Recognition of a cupin domain by an antibody Fv

A surface that mixes exposed hydrocarbon with charges of both signs poses a chemical problem: a partner must cover the nonpolar parts while replacing the water it strips from the polar ones. Such a surface, built from strands and loops, is presented by the target here, a cupin type-2 domain-containing protein from Alphaproteobacteria. All structures and changes in binding are computed, and none has been confirmed by measurement.

Target sequence: MKAERKREPVKDASHLYEVERRAYHLERPGFRIAELQLSPTQKVPWHSHSNISDTFYVLQGTMRLFLQEPKQEVILQPGESFVAAIGRPHLVTNGGQTSLTFLIMQGVGEYDYVPLV

Starting Fv: VH: EVQLVESGGGVVQPGRSLRLSCAASGFTFSSYNMHWVRQAPGKGLEWVAVIMYRRNRKYYADSVKGRFTISRDNSKSTLYLQMNNLRAEDTAVYYCARQHPLLSEDVDGFMPAMDYWGQGTLVTVSS VL: QSVLTQPPSVSAAPGQKVTISCSGSSSDFGLLDISWYQQLPGTAPKLLIYDNNKRPSGIPDRFSGSKSGTSATLGITGLQTGDEADYYCGTPSIESISVVFGGGTKLTVL

This is the structural model for those sequences.
């Protein structure tokens, strides 16, 4: 009953999953650079973005990225990057035993977060 | 109050088709991911399929992929499962279930837990 | 990450505590978000625990959940004859968009 207005795609997903640390390096209309730090047991759950792509760039640790449409698994080491295309479902996990720190460059377009799980 | 009521179960011969329905009420149906879960007599729970609230993305268990189609009609607040080429091992009670957590500020998790379930409809595949 | 193992049965007397385990076969078990479901005889499953240790509104605090290492545990204290049921753990898969359930545990209250 009280959940009706919560059924739309989320414009700010910062409260939908836990991270060790989050920082915003740039926020402009249609483009954002965020830095996230995940423990070995934290993740960004399966989701998609309707209008933007995510470019991940690993700063420290190992990223284990899962995608659908098509199914794909990507392992990224520091200095490596990957683009999750507009609309493509993805799950970000920590592939190592220490904290994963990475940049997400998001754009160009109106941000949303479409939970898939 | 949230209610989910399945219907359309029955006895069918192998190779035939059956369509299940799940009527939803007490919540904004179009805003939720919806699941089918089945339970063979005397057995455990087996996840079957999910349909997402946006873009009608659909994912299936390997055991039914290619034979079953999940769908929804948001104007009727109804979830469907089209089951083609039925086999004896498809005999089960079929439940529809709503995915928890909601896309809400009280989501301390973003995990697909199934917070409300219907009472189920029995499908028996026998000759 | 595709198999959750539960003991087939557990039993305890009224008023006692019982635990039900749910183990994974994968080193990624720490990433799983474990839920627990109660299925009373002849009824649909009911959500008891989500996100490893959280209770939905209306679930009494004598039901608890925990997760460590490669195992998750449902704890039930103050056992009542009405707790006699099948209990299932469940989790979203890591590798794909799907859900996996454990095989279930039958709780008998003697």
């Amino acid at each position: 009953m009280k959940a009706e207005r919560k059924r739309e795609p989320v414009k700010d997903a910062s409260h939908l999953y836990e991270v060790e640390r989050r920082a915003y390096h740039l926020e402009r209309p249609g483009f954002r650079i965020a830095e996230l730090q995940l423990s070995p047991t934290q993740k960004v759950p399966w989701h998609s973005h309707s209008n933007i792509s995510d470019t991940f760039y690993v700063l420290q640790g190992t990223m284990r990225l899962f995608l659908q449409e098509p199914k794909q698994e990507v392992i990224l080491q520091p200095g490596e990057s990957f683009v999750a295309a507009i609309g493509r479902p993805h799950l970000v996990t920590n592939g190592g035993q220490t904290s994963l720190t990475f940049l997400i460059m998001q754009g160009v377009g109106e941000y949303d977060y479409v939970p898939l799980v | 109050e949230v209610q989910l009521v399945e219907s359309g179960g029955g006895v069918v011969q192998p190779g035939r088709s059956l369509r299940l329905s799940c009527a939803a009420s007490g919540f904004t149906f179009s805003s939720y991911n919806m699941h089918w879960v089945r339970q063979a007599p005397g057995k455990g729970l087996e996840w079957v399929a999910v349909i997402m609230y946006r873009r009608n993305r659909k994912y299936y268990a390997d055991s039914v992929k290619g034979r079953f189609t999940i769908s929804r009609d948001n104007s009727k607040s109804t979830l469907y499962l089209q089951m083609n080429n039925l086999r004896a091992e498809d005999t089960a009670v079929y439940y529809c279930a709503r995915q928890h957590p909601l896309l809400s500020e009280d989501v301390d998790g973003f995990m697909p837990a199934m917070d409300y379930w219907g009472q189920g409809t029995l499908v028996t595949v026998s000759s | 990450q595709s198999v959750l193992t539960q003991p087939p049965s557990v039993s305890a007397a009224p008023g006692q505590k019982v635990t039900i385990s749910c183990s994974g076969s994968s080193s990624d078990f720490g990433l799983l978000d474990i839920s627990w479901y109660q299925q009373l005889p002849g009824t649909a499953p009911k959500l008891l625990i989500y996100d490893n240790n959280k209770r939905p509104s209306g679930i009494p605090d004598r039901f608890s959940g925990s997760k460590s290492g490669t195992s998750a545990t449902l704890g039930i204290t103050g056992l009542q004859t009405g707790d006699e049921a099948d209990y299932y753990c469940g989790t979203p898969s890591i590798e794909s968009i799907s859900v996996v359930f454990g095989g279930g545990t039958k709780l008998t209250v003697l």

Numbering runs sequentially along each chain rather than following an antibody scheme. At the outset, VH CDR-H2 pairs R54 and R57 with target D112 and E69, CDR-H3 touches target L16 and V117, and the VL loops lie over target K43, R64 and F66. Each trial is compared with the reference, the best design so far, initially the starting Fv.

Once VH T28S+E105I+F110L is introduced, the predicted interaction weakens. In the reference, T28 in CDR-H1 and E105 in CDR-H3 only graze target E4 and R5, while F110, also in CDR-H3, rests on target L16. The variant cannot be placed reliably, so its contacts explain nothing, and no single mutation can be blamed. The set is dropped.

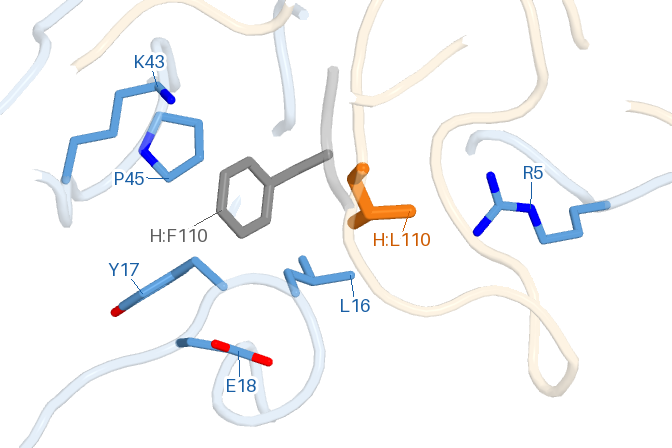
VH F110L near target L16 and P45, with the old side chain gray, the new one orange and target residues blue. These views use one predicted model apiece and draw its polar contacts as dashes; the text goes by what most predictions agree on, which may be fewer bonds.

Following VH L103Y, the Fv is predicted to bind about as tightly as the reference. This CDR-H3 leucine brushes target E8, and the tyrosine brushes target H15 and L16 instead. One marginal contact apparently substitutes for another, and leucine stays.

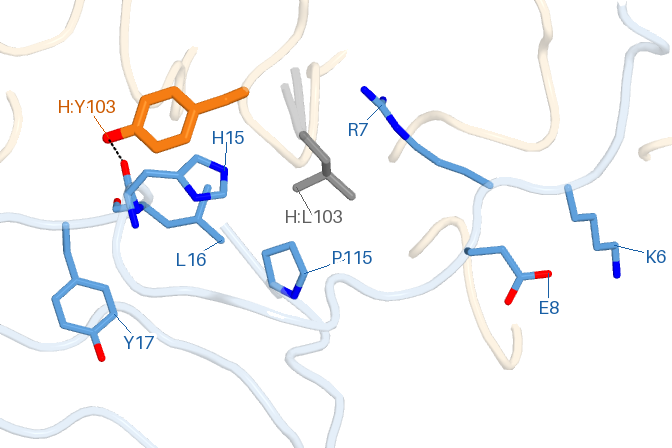
VH L103Y with target E8, H15 and L16.

The next trial evaluates VH S104P, and the modelled affinity is about the same. The CDR-H3 serine has no lasting contact, and proline only just reaches target H15. The loop seems to tolerate a constrained backbone without profiting from it, so the mutation is not kept.

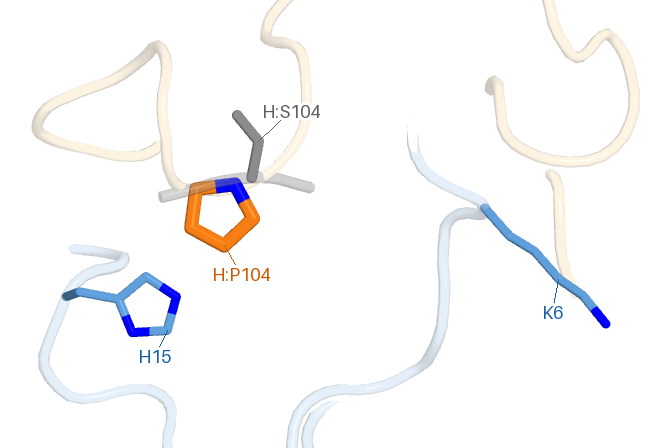
VH S104P with target K6 and H15.

For VH S104W, predicted binding deteriorates. Where serine has no settled partner, tryptophan leaves the pose uncertain. Since proline is tolerated, bulk is a likelier cause than loss of the hydroxyl, though no contact demonstrates this. Serine remains.

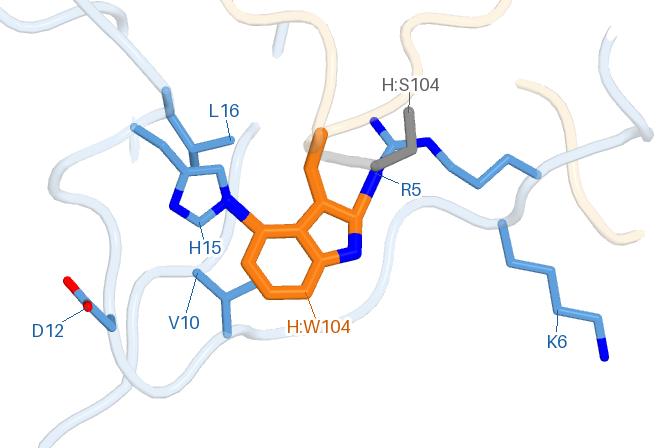
VH S104W with target K6, V10, H15 and L16.

One would expect the VL D33I variant to bind far more weakly than the reference. The CDR-L1 aspartate forms a salt bridge with target K43, and with isoleucine no dependable pose emerges. A hydrocarbon side chain cannot compensate the lysine's charge, which plausibly accounts for the loss. Aspartate is retained.

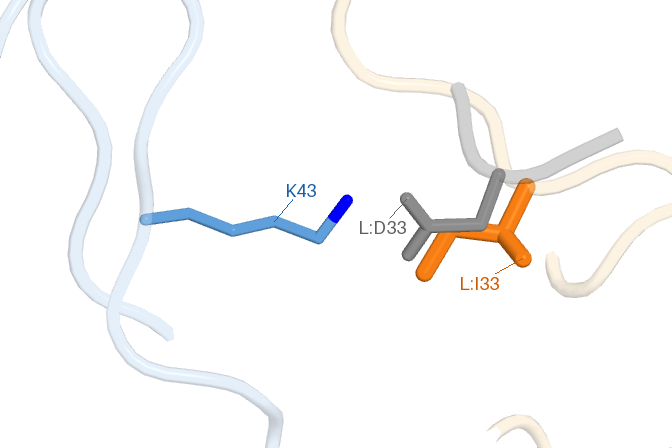
VL D33I with target K43.

With VH Q99M in place, the computed interaction persists essentially unaltered. Glutamine, at the base of CDR-H3, skims target V117, whereas methionine holds no steady contact. Elsewhere VH Y32 engages target E4 and VH N33 hydrogen-bonds to the backbone of target L116, but these additions bring no net advantage, and the reference stands.

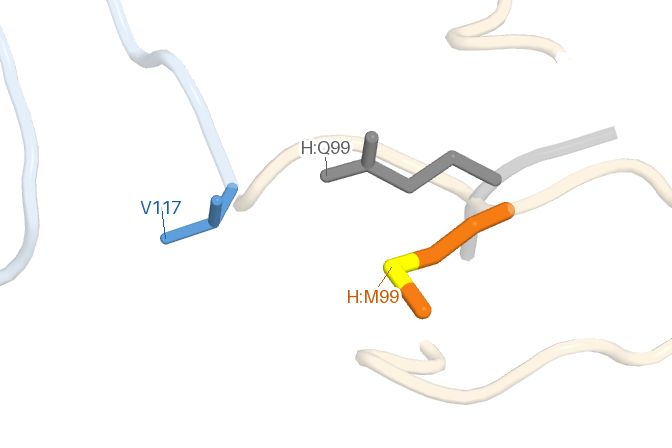
VH Q99M with target V117.

After VL L31E, the Fv is expected to bind much less tightly. This CDR-L1 leucine lies against target T41 and T93 while its backbone hydrogen-bonds to target K43. The glutamate variant has no trustworthy pose; probably a carboxylate is too costly to desolvate where leucine covers the threonines. The mutation is discarded.

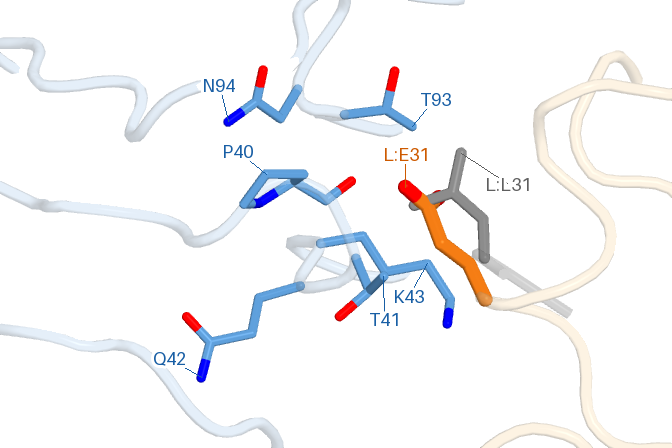
VL L31E with target T41, K43 and T93.

VH Q99F is evaluated next, and the result is a far tighter predicted binder. Where glutamine hardly reaches target V117, phenylalanine sits against both P115 and V117. The pose shifts, VH N33 hydrogen-bonds to the backbone of target P115 and L116, and VH L102 meets target V10. Because methionine gives no such gain, the broad, rigid ring seems to matter more than hydrophobicity alone. This variant becomes the reference.

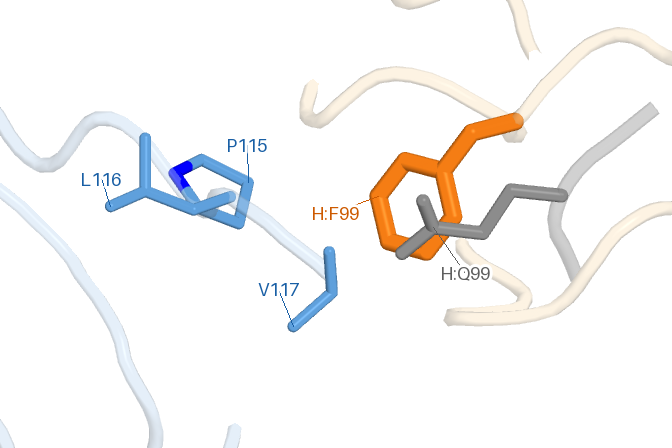
VH Q99F with target P115, L116 and V117.

With VL G30R, computed binding improves. The CDR-L1 glycine scarcely touches target T41, but arginine reaches the backbone of target P40 and N94, and its hydrogen-bond donors suit main-chain carbonyls. VL I97 also gains contact with target L116. The new bonds appear to outweigh the loss of packing by VH F99 and F110 on target P115 and by VL E95 on target F66. G30R joins Q99F in the reference.

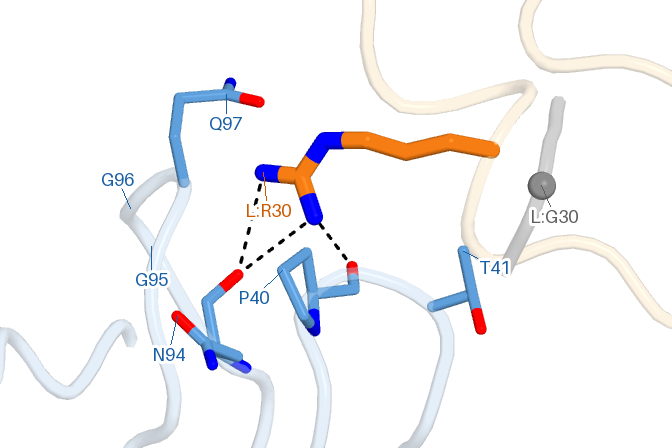
VL G30R with target P40, T41 and N94.

The VL I94R variant would be expected to bind far more weakly. In CDR-L3, isoleucine nestles against target K43, F66 and L91, with a backbone hydrogen bond to target W46. Arginine keeps F66 and L91 but loses the other contacts and brings its positive charge close to target R64. Repulsion is a likely contributor, and isoleucine stays.

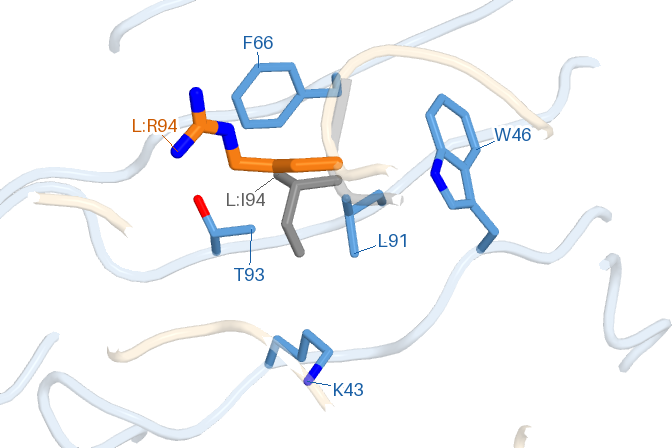
VL I94R with target K43, W46, F66 and L91.

Once VH S30V is introduced, the predicted interaction is much as before. Serine in CDR-H1 makes no persistent contact, and valine merely grazes target E4. The position seems too peripheral for added hydrocarbon to count, and the reference is unchanged.

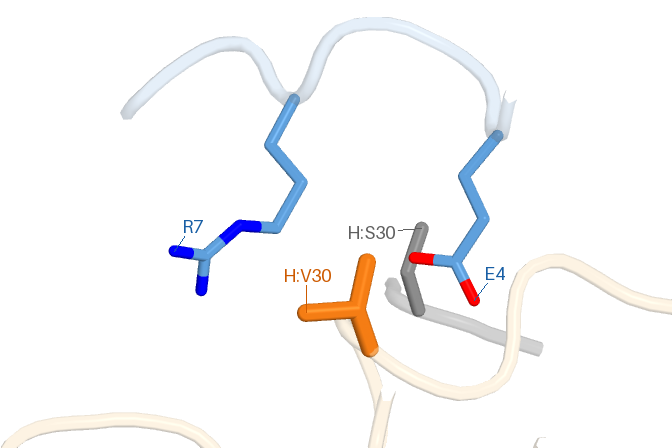
VH S30V with target E4 and R7.

Following VL L31G, the Fv is predicted to bind less tightly. The backbone bond to target K43 survives, but the leucine's packing on target T41 and T93 disappears. VL R30 moves against T41 and loses its bond to target N94, and renewed VH contacts with target P115 do not make up the deficit. The leucine side chain thus appears valuable in itself, and it is kept.

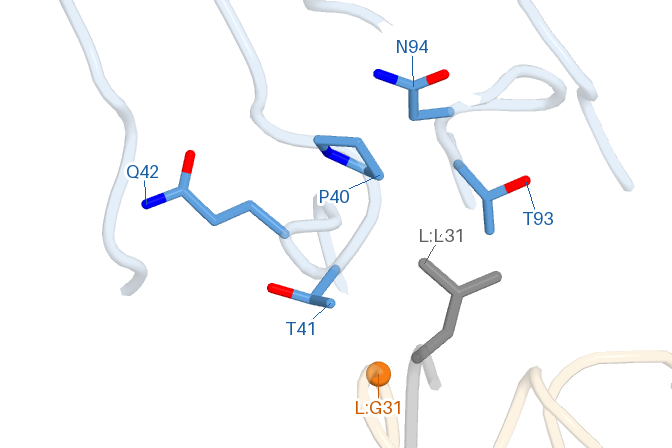
VL L31G with target T41, T93 and N94.

When VH Y53A is evaluated, the modelled affinity roughly matches that of the reference. The CDR-H2 tyrosine now leans on target V114, and alanine has no stable partner. Packing by VH L102 on target P115 and by VL I97 on target L116 also lapses. The contacts do not explain why this costs so little; with nothing gained, tyrosine remains.

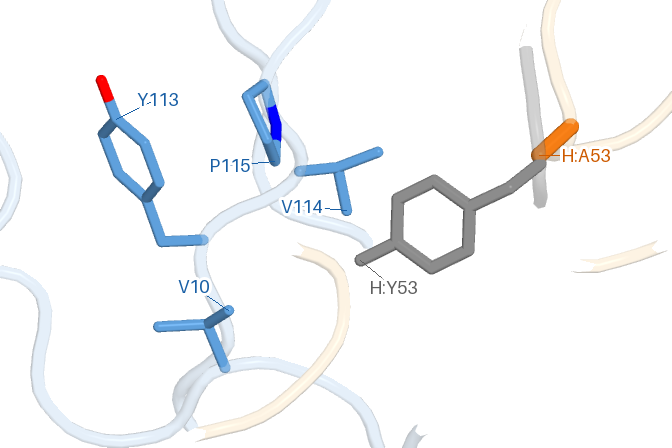
VH Y53A with target V114 and P115.

For VH T28S+E105M together with VL L31V, predicted binding deteriorates. VH S28 gives up the threonine's faint contacts with target E4 and R7, while VH M105 finds target R5, where glutamate has no steady contact. VL V31 keeps target T41 and the backbone bond to K43 but no longer reaches T93. That shortfall agrees with the glycine result, although this trial cannot isolate it. None of the mutations is carried forward.

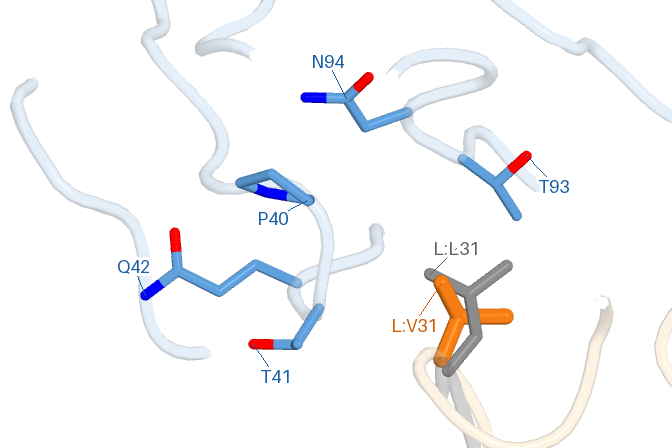
VL L31V with target T41 and T93.

One would expect the VL E95P variant to bind more weakly. Glutamate and proline make the same glancing contacts from CDR-L3 to target W46, F66, Q68 and K71. However, the flanking VL S93 and S96 lose their backbone hydrogen bonds to W46, and VH N33 loses its bond to target P115. Proline probably distorts the loop, and it is not adopted.

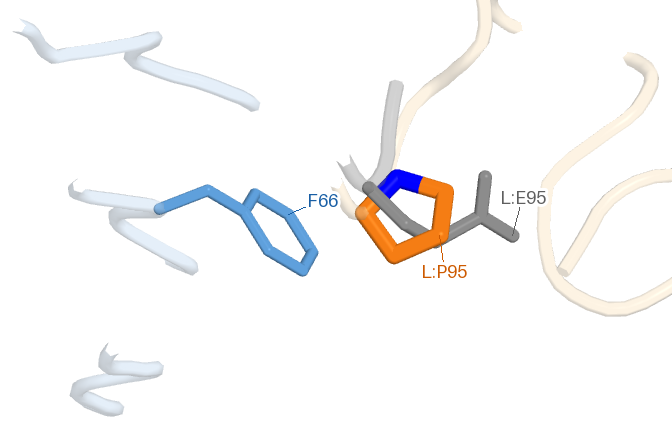
VL E95P with target F66.

On introducing VH R55Q+F110L with VL I94V, the computed interaction weakens. In CDR-H2, Q55 trades the arginine's packing and backbone-directed bond at target S50 for hydrogen bonds to target S48 and S50. VH L110 still meets target L16 and P45, as phenylalanine does. VL V94 holds target F66 and L91 but loses K43, and VL S96 loses its bond to target W46. The smaller side chains may fit less closely, but their effects cannot be separated. The reference stands.

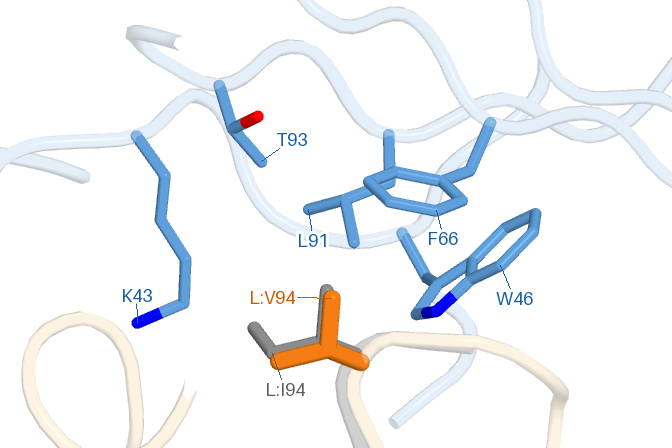
VL I94V with target K43, W46, F66 and L91.

Following VH M52V+F110Y with VL E95V, the Fv is predicted to bind more tightly. In CDR-H2, valine preserves the methionine's contact with target L116, and VH Y110 preserves those with target L16 and P45. VL V95 settles against target F66, which glutamate only brushes. Nonpolar cover for that ring is a reasonable explanation, but the credit belongs to the set, which is kept whole.

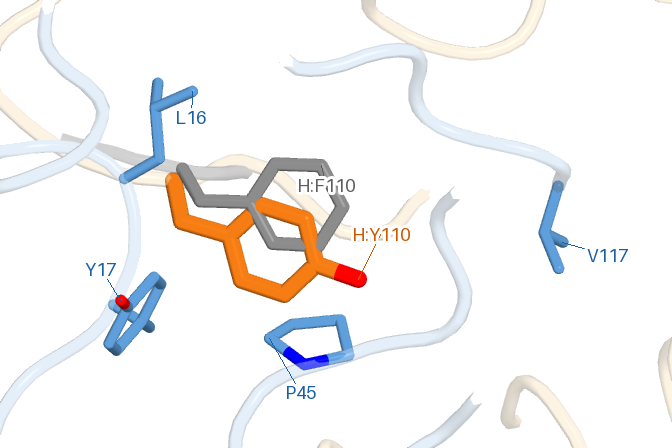
VH F110Y with target L16, P45 and V117.

The best design overall therefore carries VH M52V+Q99F+F110Y and VL G30R+E95V. It is predicted to bind far more tightly than the starting Fv, with a confidently modelled interface.

Final Fv: VH: EVQLVESGGGVVQPGRSLRLSCAASGFTFSSYNMHWVRQAPGKGLEWVAVIVYRRNRKYYADSVKGRFTISRDNSKSTLYLQMNNLRAEDTAVYYCARFHPLLSEDVDGYMPAMDYWGQGTLVTVSS VL: QSVLTQPPSVSAAPGQKVTISCSGSSSDFRLLDISWYQQLPGTAPKLLIYDNNKRPSGIPDRFSGSKSGTSATLGITGLQTGDEADYYCGTPSIVSISVVFGGGTKLTVL

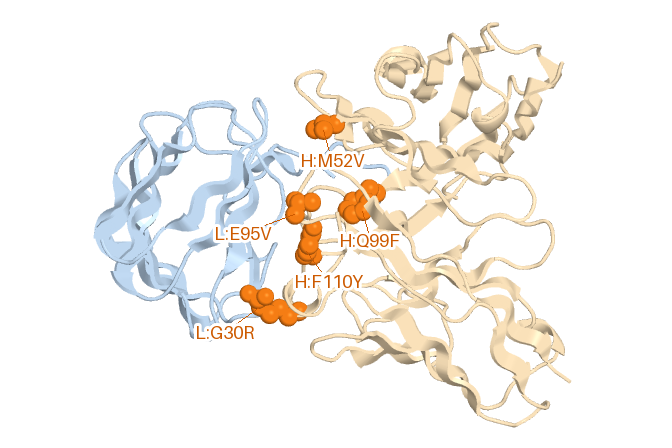
The whole final complex, with the target pale blue, the Fv pale orange and side chains that differ from the start as orange spheres.

The predictions favor a binder that covers the target's nonpolar patches and complements the polar groups beside them. The clearest preferences are an aromatic ring at VH 99 against target V117, arginine at VL 30 for the backbone of target P40 and N94, leucine at VL 31 spanning target T41 and T93, and a carboxylate at VL 33 for target K43. Target F66 is best served by nonpolar residues, isoleucine at VL 94 and, less certainly, valine at VL 95, on a loop whose backbone can still bond to target W46. Valine at VH 52 and tyrosine at VH 110 are supported only in combination. Salt bridges from VH R54, VH R57 and VL D28 to target D112, E69 and R64 are present in both the starting and final models, though untested by mutation.

The predictions disfavor leaving target K43 without its charge partner, placing positive charge near target R64, charging or removing the side chain at VL 31, and introducing proline at VL 95 or tryptophan at VH 104. Changes that merely graze the target, as at VH 30 and 103, offer little predicted benefit.